Biochemist: The target is the bacterial sulfur carrier protein ThiS: MKLTINGEDREVAGGTVLALLAELGLNPAATVVEHNHEIVERAAYQETALAEGDVLELVRIVGGG

The starting design is an antibody Fv: VH: QVQLVQSGAEVKKPGSSVKVSCKASGGSISDDPISWVRQAPGQGLEWMGWIVLIIEYTNYAQKFQGRVIITADESSNTAYMELNSLKSEDTAVYYCAKLSIYQDSIDDFGDFEYKDIWGQGTMVTVSS VL: DIVLTQTPLSLPVSLGDQASISCRSSQSLLYSLGNTYLHWYLQKPGQSPKLLIYKASNRASGVPDRFSGSGSGTDFTLKISRVEAEDLGVYFCSQGDLYGTTTFGAGTKLELK

Backbone model:
Amino acid sequence: MKLTINGEDREVAGGTVLALLAELGLNPAATVVEHNHEIVERAAYQETALAEGDVLELVRIVGGG
Amino acid sequence: QVQLVQSGAEVKKPGSSVKVSCKASGGSISDDPISWVRQAPGQGLEWMGWIVLIIEYTNYAQKFQGRVIITADESSNTAYMELNSLKSEDTAVYYCAKLSIYQDSIDDFGDFEYKDIWGQGTMVTVSS
Amino acid sequence: DIVLTQTPLSLPVSLGDQASISCRSSQSLLYSLGNTYLHWYLQKPGQSPKLLIYKASNRASGVPDRFSGSGSGTDFTLKISRVEAEDLGVYFCSQGDLYGTTTFGAGTKLELK
Repeated sequence: MKLTINGEDREVAGGTVLALLAELGLNPAATVVEHNHEIVERAAYQETALAEGDVLELVRIVGGG
Repeated sequence: QVQLVQSGAEVKKPGSSVKVSCKASGGSISDDPISWVRQAPGQGLEWMGWIVLIIEYTNYAQKFQGRVIITADESSNTAYMELNSLKSEDTAVYYCAKLSIYQDSIDDFGDFEYKDIWGQGTMVTVSS
Repeated sequence: DIVLTQTPLSLPVSLGDQASISCRSSQSLLYSLGNTYLHWYLQKPGQSPKLLIYKASNRASGVPDRFSGSGSGTDFTLKISRVEAEDLGVYFCSQGDLYGTTTFGAGTKLELK
């Protein structure tokens, strides 16, 4: 599956937003996801499906230690 | 520092249920996976399931599906594992563990570090 | 379910020996981005388990460099270049990504000869 992630094309396994974050090694609690120009709520990561050519912006949240 | 403190040992009869607590201090219960792992006397480790509260995600090992309920309460900063329909084979030490992910830069996908914190374990004895 | 097979189940050593522990997976653990979610834990006598190696070859924080992990696909190895007394205990391999299912090998007891 080919996605645009942070402005770069990438070949990934795909699936859900949660599966993508796991594949990329990103902590979902520390990551904000914009999927096709809409913010995905964290509670929706496991149910939000990805499609070929989707555009994602992934932003790390700098949290307290 | 982050610490996980579990509830005390329990003795149970077959057919009953047990609910073990795992309280975090120095960090949140909600933002990392909380795993439950058990170890029968003289045996290896057996994963039971995860909870990641902030994304409302639970996942159970198939062996325990239908008998285990893993929950968490953000206000008390405590995770729980409930095991129903207990059998003598369920006699074990039950551990909770918190797995944290560190990533120095978001630019290097797949370049991340794990850290773990384990509770002290809770002995559950199931006997008639 | 992915099955992890550890060998040997018991490994008697003298202090200062090199030790080698094998973990074989029933399925390839290589993911599309080259990550391998195979991990090693040490459980010392009377203690909780503790992460030793993550993603096949990365030492967890505070783990001495005498520990090394290697392998990919289905065959993995943990090596200790010179065993010290604090290294005695049971070693478990484990597989799992961040949010999927997890399995453990049966364990390898590292003990004095």

How does it sit on the target?

Structural biologist: It has no reliably predicted placement. All structures and binding outcomes here are computed, not measured. HC and LC mark the antibody's heavy and light chains, each numbered sequentially, and the starting design is our first reference.

Biochemist: What does HC D31Q do in CDR-H1?

Structural biologist: Predicted binding is unchanged. The neutral glutamine only grazes target Asn27 and Ala29, apparently too little to matter, so the reference stays.

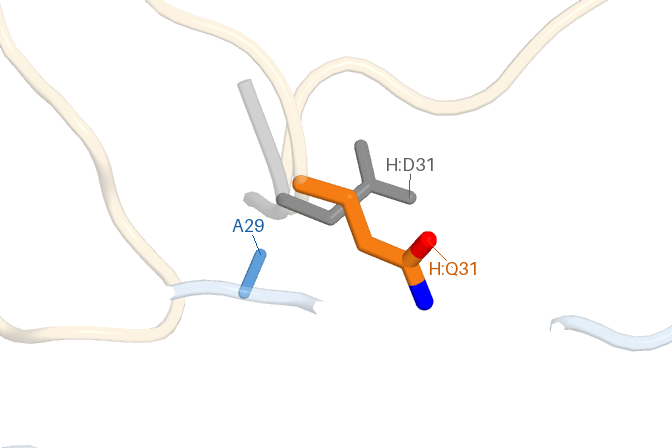
HC D31Q near target Ala29, with the old side chain gray, the new one orange and target residues blue. In every panel, a dashed line is a polar contact in that particular model; the discussion ignores those that don't recur across predictions.

Biochemist: And HC Y57H, in CDR-H2?

Structural biologist: It is predicted to be harmless, but no help. The pose is uncertain with either ring, so there are no contacts to compare. Tyrosine stays.

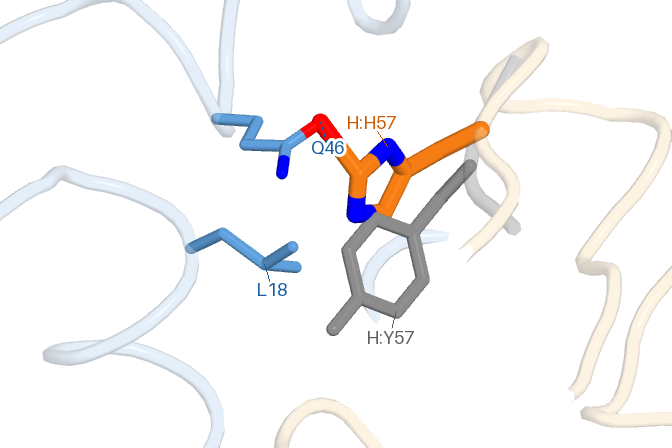
HC Y57H with target Leu18 and Gln46.

Biochemist: What about LC L98I, in CDR-L3?

Structural biologist: Again, predicted binding is unchanged. Moving the branch of a hydrophobic side chain leaves the placement unresolved, and leucine is retained.

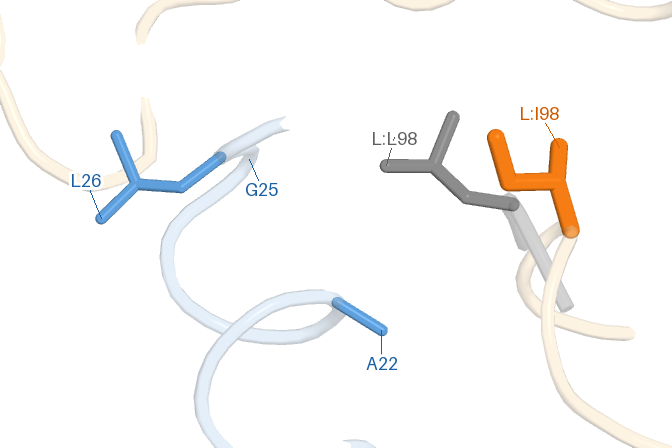
LC L98I with target Ala22, Gly25 and Leu26.

Biochemist: How does HC E56S fare in CDR-H2?

Structural biologist: There is no predicted gain or loss. The small, uncharged serine brushes target Ala43 and Gln46 without gripping either. The reference keeps glutamate.

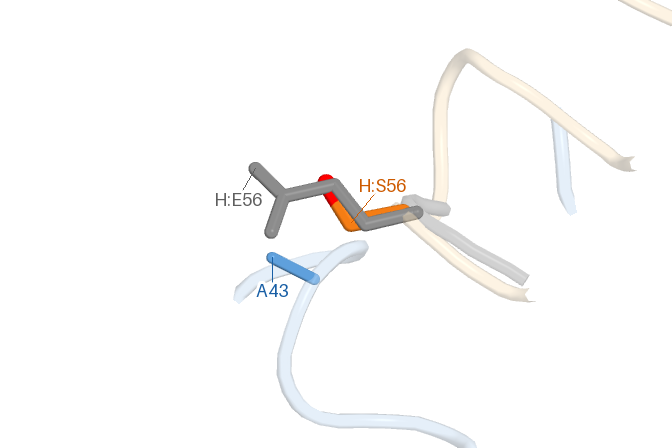
HC E56S beside target Ala43.

Biochemist: What about HC I54W/G110M, in CDR-H2 and CDR-H3?

Structural biologist: Predicted binding is weaker. Both changes add bulk, but with no dependable pose before or after, contacts cannot explain the loss or assign it to either. Neither is kept.

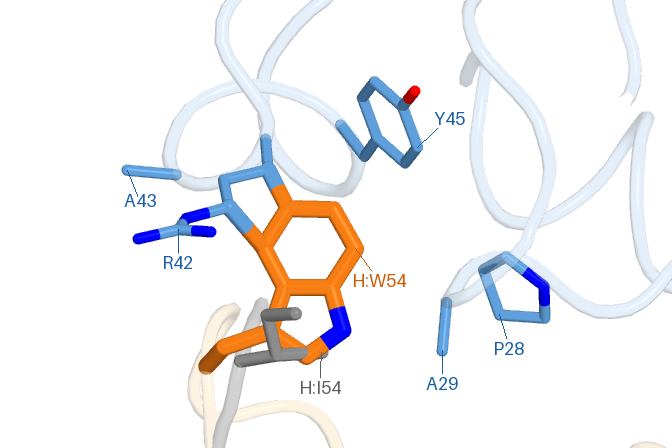
HC I54W with target Pro28, Ala29, Arg42, Ala43 and Tyr45.

Biochemist: And HC V52F, in CDR-H2?

Structural biologist: That is a predicted gain. Where the valine design had no settled pose, phenylalanine rests against target Pro28. Aromatic rings stack well on proline, and the longer reach probably gives the antibody an anchor on this target loop. This variant becomes the reference.

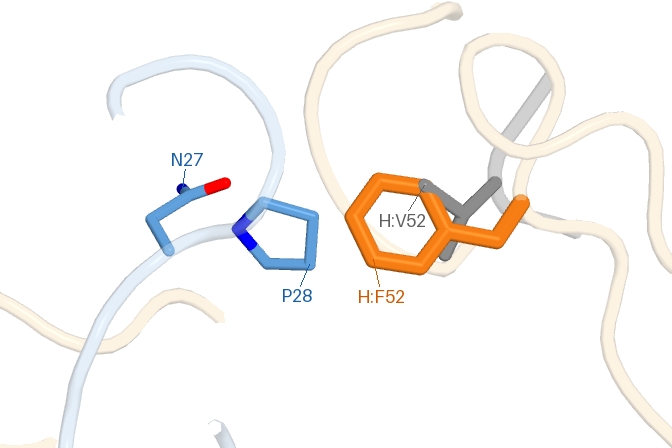
HC V52F with target Asn27 and Pro28.

Biochemist: What does HC D104G do in CDR-H3?

Structural biologist: Predicted binding is unchanged. HC Asp104 hydrogen bonds through its backbone to target Arg60, whereas glycine makes only glancing contact there. That bond seems dispensable, or its loss is offset. The reference stays.

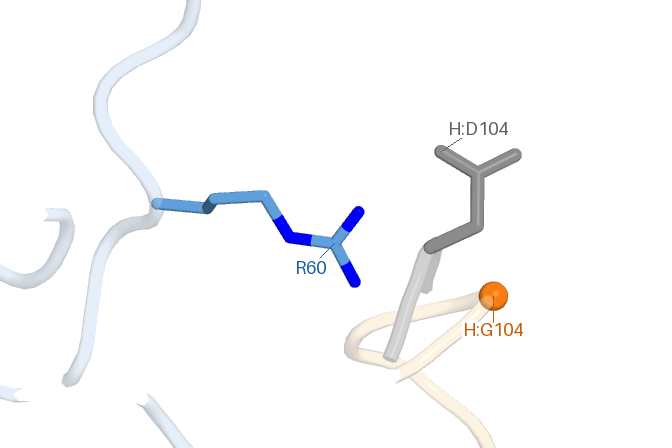
HC D104G near target Arg60.

Biochemist: And HC Q103N/D104G, in the same loop?

Structural biologist: Predicted binding is improved. HC Gln103 skims target Leu24, Gly25 and Leu26, while the shorter asparagine has no persistent contact. HC Gly104 gives up the Arg60 bond and lies lightly by Gly25 and Leu26. HC Ile106 loses its packing on Arg60, but HC Phe109 gains target Leu58 and LC Leu33 gains Leu24.

The loop may be settling so that its hydrophobic neighbors fit better. Since D104G alone makes no difference, Q103N matters, though it may need the glycine. Both enter the reference.

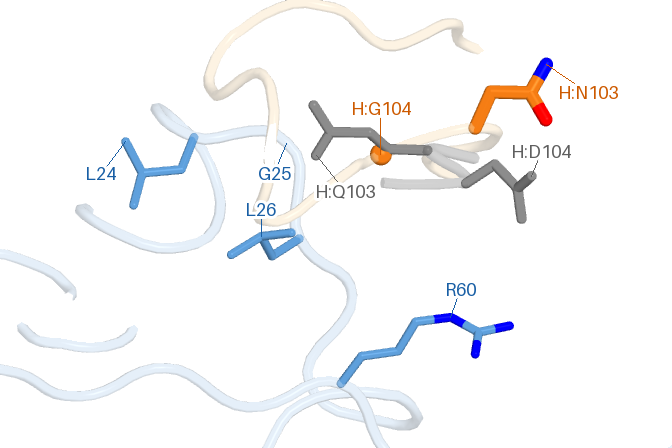
HC Q103N/D104G with target Leu24, Gly25, Leu26 and Arg60.

Biochemist: What happens with HC D31Y, in CDR-H1?

Structural biologist: It brings a large predicted loss. The backbone of HC Asp31 hydrogen bonds to target Asn27; tyrosine instead leans on Ala29, and the pose shifts. HC Asp32 loses its Asn27 bond, HC Ile101 leaves target Gly25, and HC Phe109 leaves Ile5.

New contacts from HC Tyr102 to Asn27, HC Asn103 to Gly25 and HC Ile106 to Arg10 do not compensate. The ring probably disturbs an arrangement that was not yet established when glutamine was tolerated here. Aspartate stays.

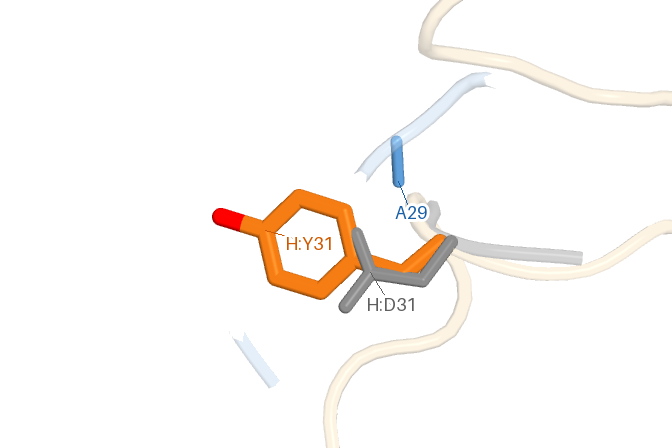
HC D31Y beside target Ala29.

Biochemist: How about HC S105V, in CDR-H3?

Structural biologist: Predicted binding is far weaker. Serine only grazes target Leu26. Valine packs against Leu24 and forms a backbone-to-backbone hydrogen bond with it, while LC Asn35 bonds to the backbone of Glu23. However, HC Gly110 loses its own backbone bond to Leu24. The branched side chain seems to rearrange the loop, displacing a better partner for Leu24, and is not kept.

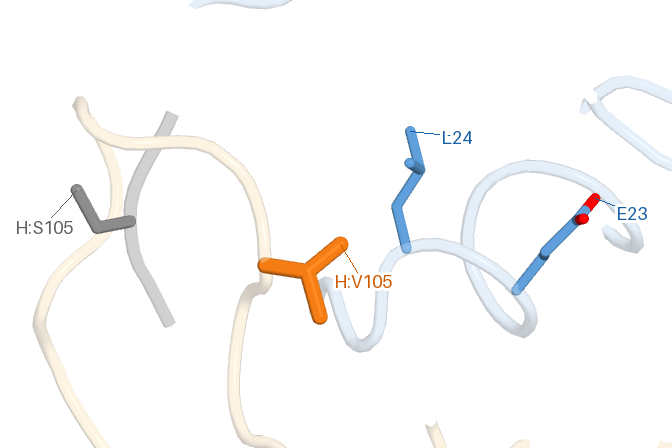
HC S105V with target Glu23 and Leu24, the old binder overlaid on the new pose.

Biochemist: What about HC E56W, in CDR-H2?

Structural biologist: It is expected to reduce affinity sharply. Glutamate and tryptophan both lie against target Ala43, and HC Ile106 even regains Arg60, so the contacts do not explain it. A bulky ring may suit this spot poorly once the antibody is docked. Glutamate remains.

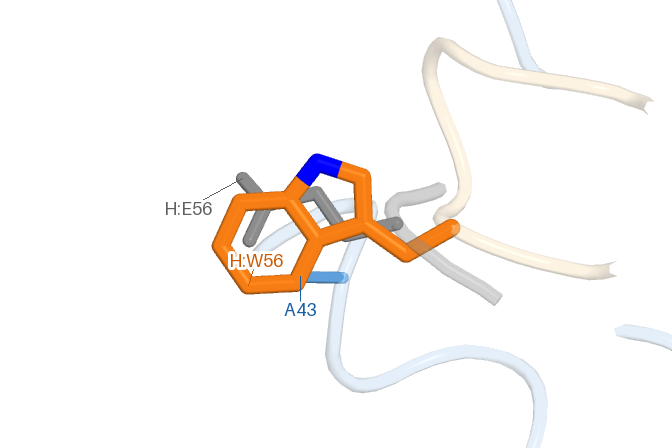
HC E56W against target Ala43.

Biochemist: And HC F52I/E56D, both in CDR-H2?

Structural biologist: The pair is predicted to be very harmful. Isoleucine gives up the ring's packing on target Pro28 and just brushes Leu18; the shorter aspartate leaves Ala43 and skims Gln46. HC Ile55 also loses Pro28, HC Ile101 loses Gly25, and LC Leu33 loses Leu24.

HC Tyr57, Gly104 and Ile106 pick up target Leu18, Gly25 and Val59, respectively, without making up for it. Uncovering Pro28 is a plausible cause, but the two changes cannot be separated. Both are dropped.

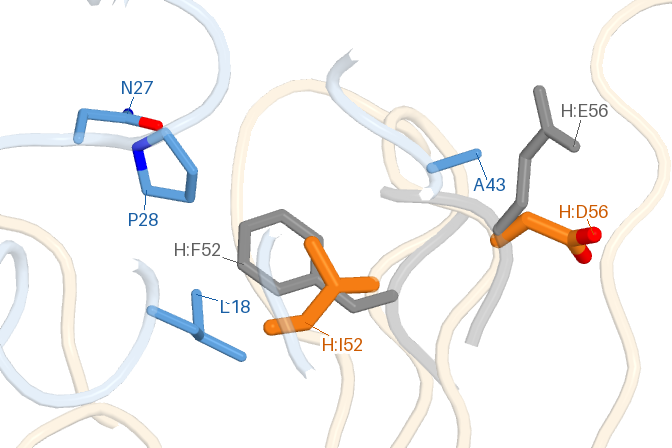
HC F52I/E56D with target Leu18, Asn27, Pro28 and Ala43.

Biochemist: What does HC F52Y do on its own?

Structural biologist: Predicted binding is greatly reduced. Tyrosine still covers target Pro28 and adds a hydrogen bond to Asn27, but HC Asp31 loses its backbone bond to that same residue, and LC Asp97 comes off target Ala22. The hydroxyl may compete for Asn27 and nudge the antibody out of position. Phenylalanine stays.

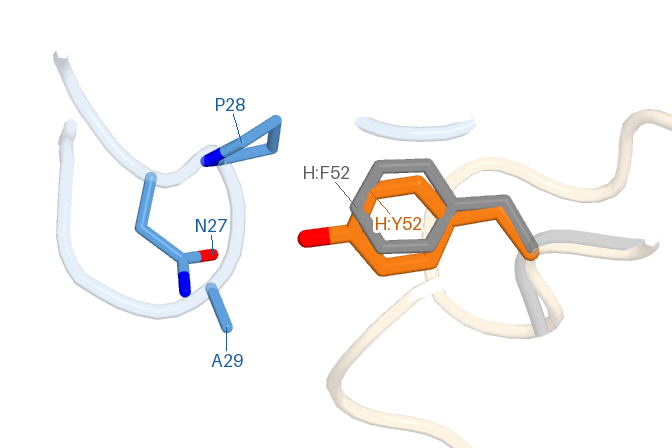
HC F52Y with target Asn27, Pro28 and Ala29.

Biochemist: And HC G104S, in CDR-H3?

Structural biologist: That gives a predicted loss. Glycine lightly touches target Gly25 and Leu26, while serine holds no steady contact. HC Asn103 gains a bond to the Gly25 backbone, but HC Phe109 loses Leu58. With asparagine next door, the loop may need glycine's backbone freedom to seat that phenylalanine. Glycine is retained.

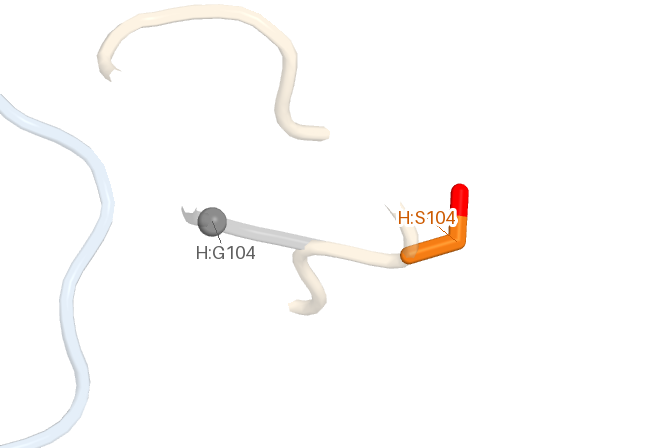
HC G104S, the old binder overlaid on the new pose, with no target residue near enough to draw.

Biochemist: What about LC Y31R, in CDR-L1?

Structural biologist: It is expected to enhance affinity. Tyrosine and arginine both make only marginal contact with target Glu23, and LC Ser32 loses its hydrogen bond to it, so direct contacts do not account for the gain. A positive charge near that glutamate might help at a distance. This variant becomes the reference.

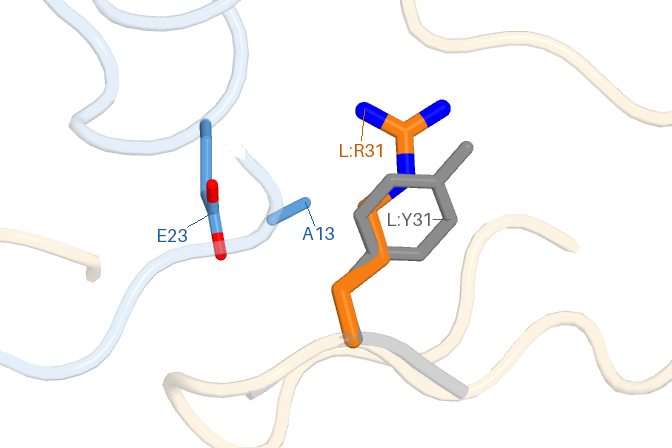
LC Y31R with target Ala13 and Glu23.

Biochemist: How does HC F112Q fare in CDR-H3?

Structural biologist: Predicted binding is much weaker. Phenylalanine covers target Leu24 and Gly25, whereas the polar glutamine makes no lasting contact. HC Ile101 also leaves Gly25 and HC Asp31 loses its Asn27 bond, although LC Ser32 recovers its bond to Glu23. The ring probably both buries the helix end and braces its neighbors, and it stays.

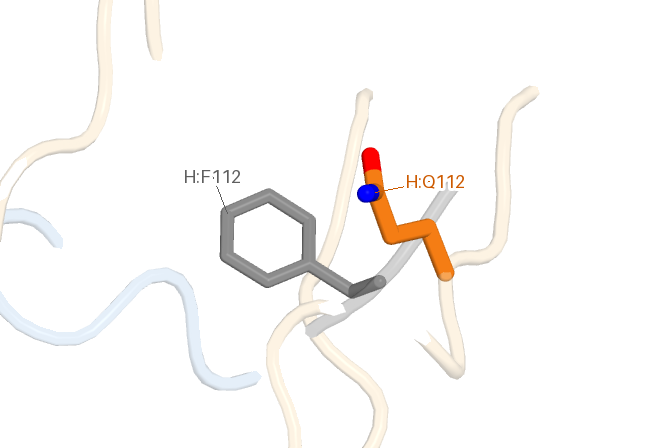
HC F112Q, the old binder overlaid on the new pose, with no target residue near enough to draw.

Biochemist: And HC D32Y, in CDR-H1?

Structural biologist: The predicted loss is large. Aspartate hydrogen bonds to target Asn27, and with tyrosine the complex no longer has a reliable pose. A compact carboxylate suits the asparagine amide, and a large ring probably cannot reproduce that geometry. The reference stands.

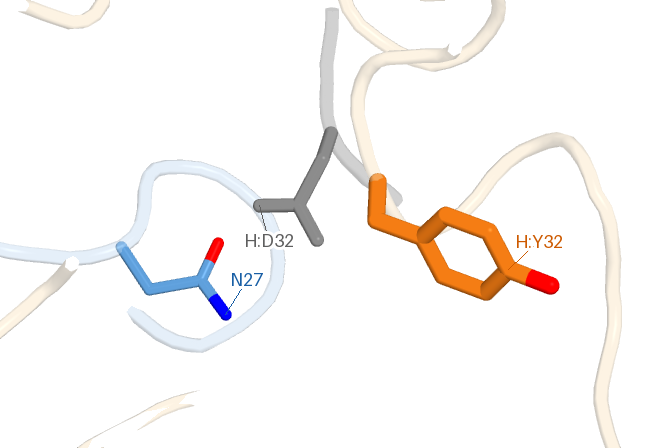
HC D32Y near target Asn27.

Biochemist: Which design is best overall?

Structural biologist: The one carrying HC V52F/Q103N/D104G and LC Y31R. Its predicted binding is far stronger than the starting design's, and its interface is modelled with confidence.

Its sequence is: VH: QVQLVQSGAEVKKPGSSVKVSCKASGGSISDDPISWVRQAPGQGLEWMGWIFLIIEYTNYAQKFQGRVIITADESSNTAYMELNSLKSEDTAVYYCAKLSIYNGSIDDFGDFEYKDIWGQGTMVTVSS VL: DIVLTQTPLSLPVSLGDQASISCRSSQSLLRSLGNTYLHWYLQKPGQSPKLLIYKASNRASGVPDRFSGSGSGTDFTLKISRVEAEDLGVYFCSQGDLYGTTTFGAGTKLELK

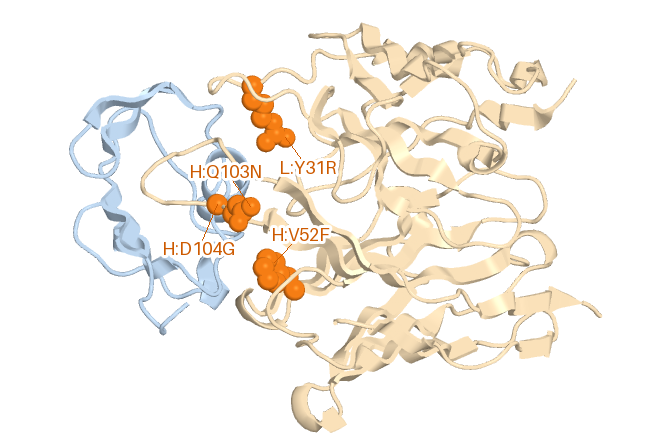
The final complex, with the target pale blue, the binder pale orange and side chains that differ from the start as orange spheres.

Biochemist: So what does this target want from a binder?

Structural biologist: The predictions favor hydrophobic cover and precise hydrogen bonds along the target's Leu24 to Ala29 stretch. That means phenylalanine at HC 52 on Pro28, HC Phe112 over Leu24 and Gly25, and HC Ile101 on Gly25. Asn27 is held by HC Asp32 and the backbone of HC Asp31, and the Leu24 backbone pairs with HC Gly110.

Around that core, HC Ile106 and Phe109 reach the target's strands, including Leu58, Val59 and Arg60. HC Ile54 and Ile55 meet Arg42, with HC Glu56 on Ala43 and HC Tyr57 on Gln46. LC Leu33, Asp97 and Tyr99 line the helix bearing Leu18 to Leu24, though several of these surrounding contacts are never varied. The models also prefer HC Asn103 with Gly104, serine at HC 105 and arginine at LC 31.

They disfavor large rings at HC 31, 32 and 56, a hydroxyl on the HC 52 ring, serine at HC 104, valine at HC 105 and glutamine at HC 112. Above all, a new hydrogen bond tends to be a poor trade in these predictions when it displaces an existing one at Asn27 or Leu24.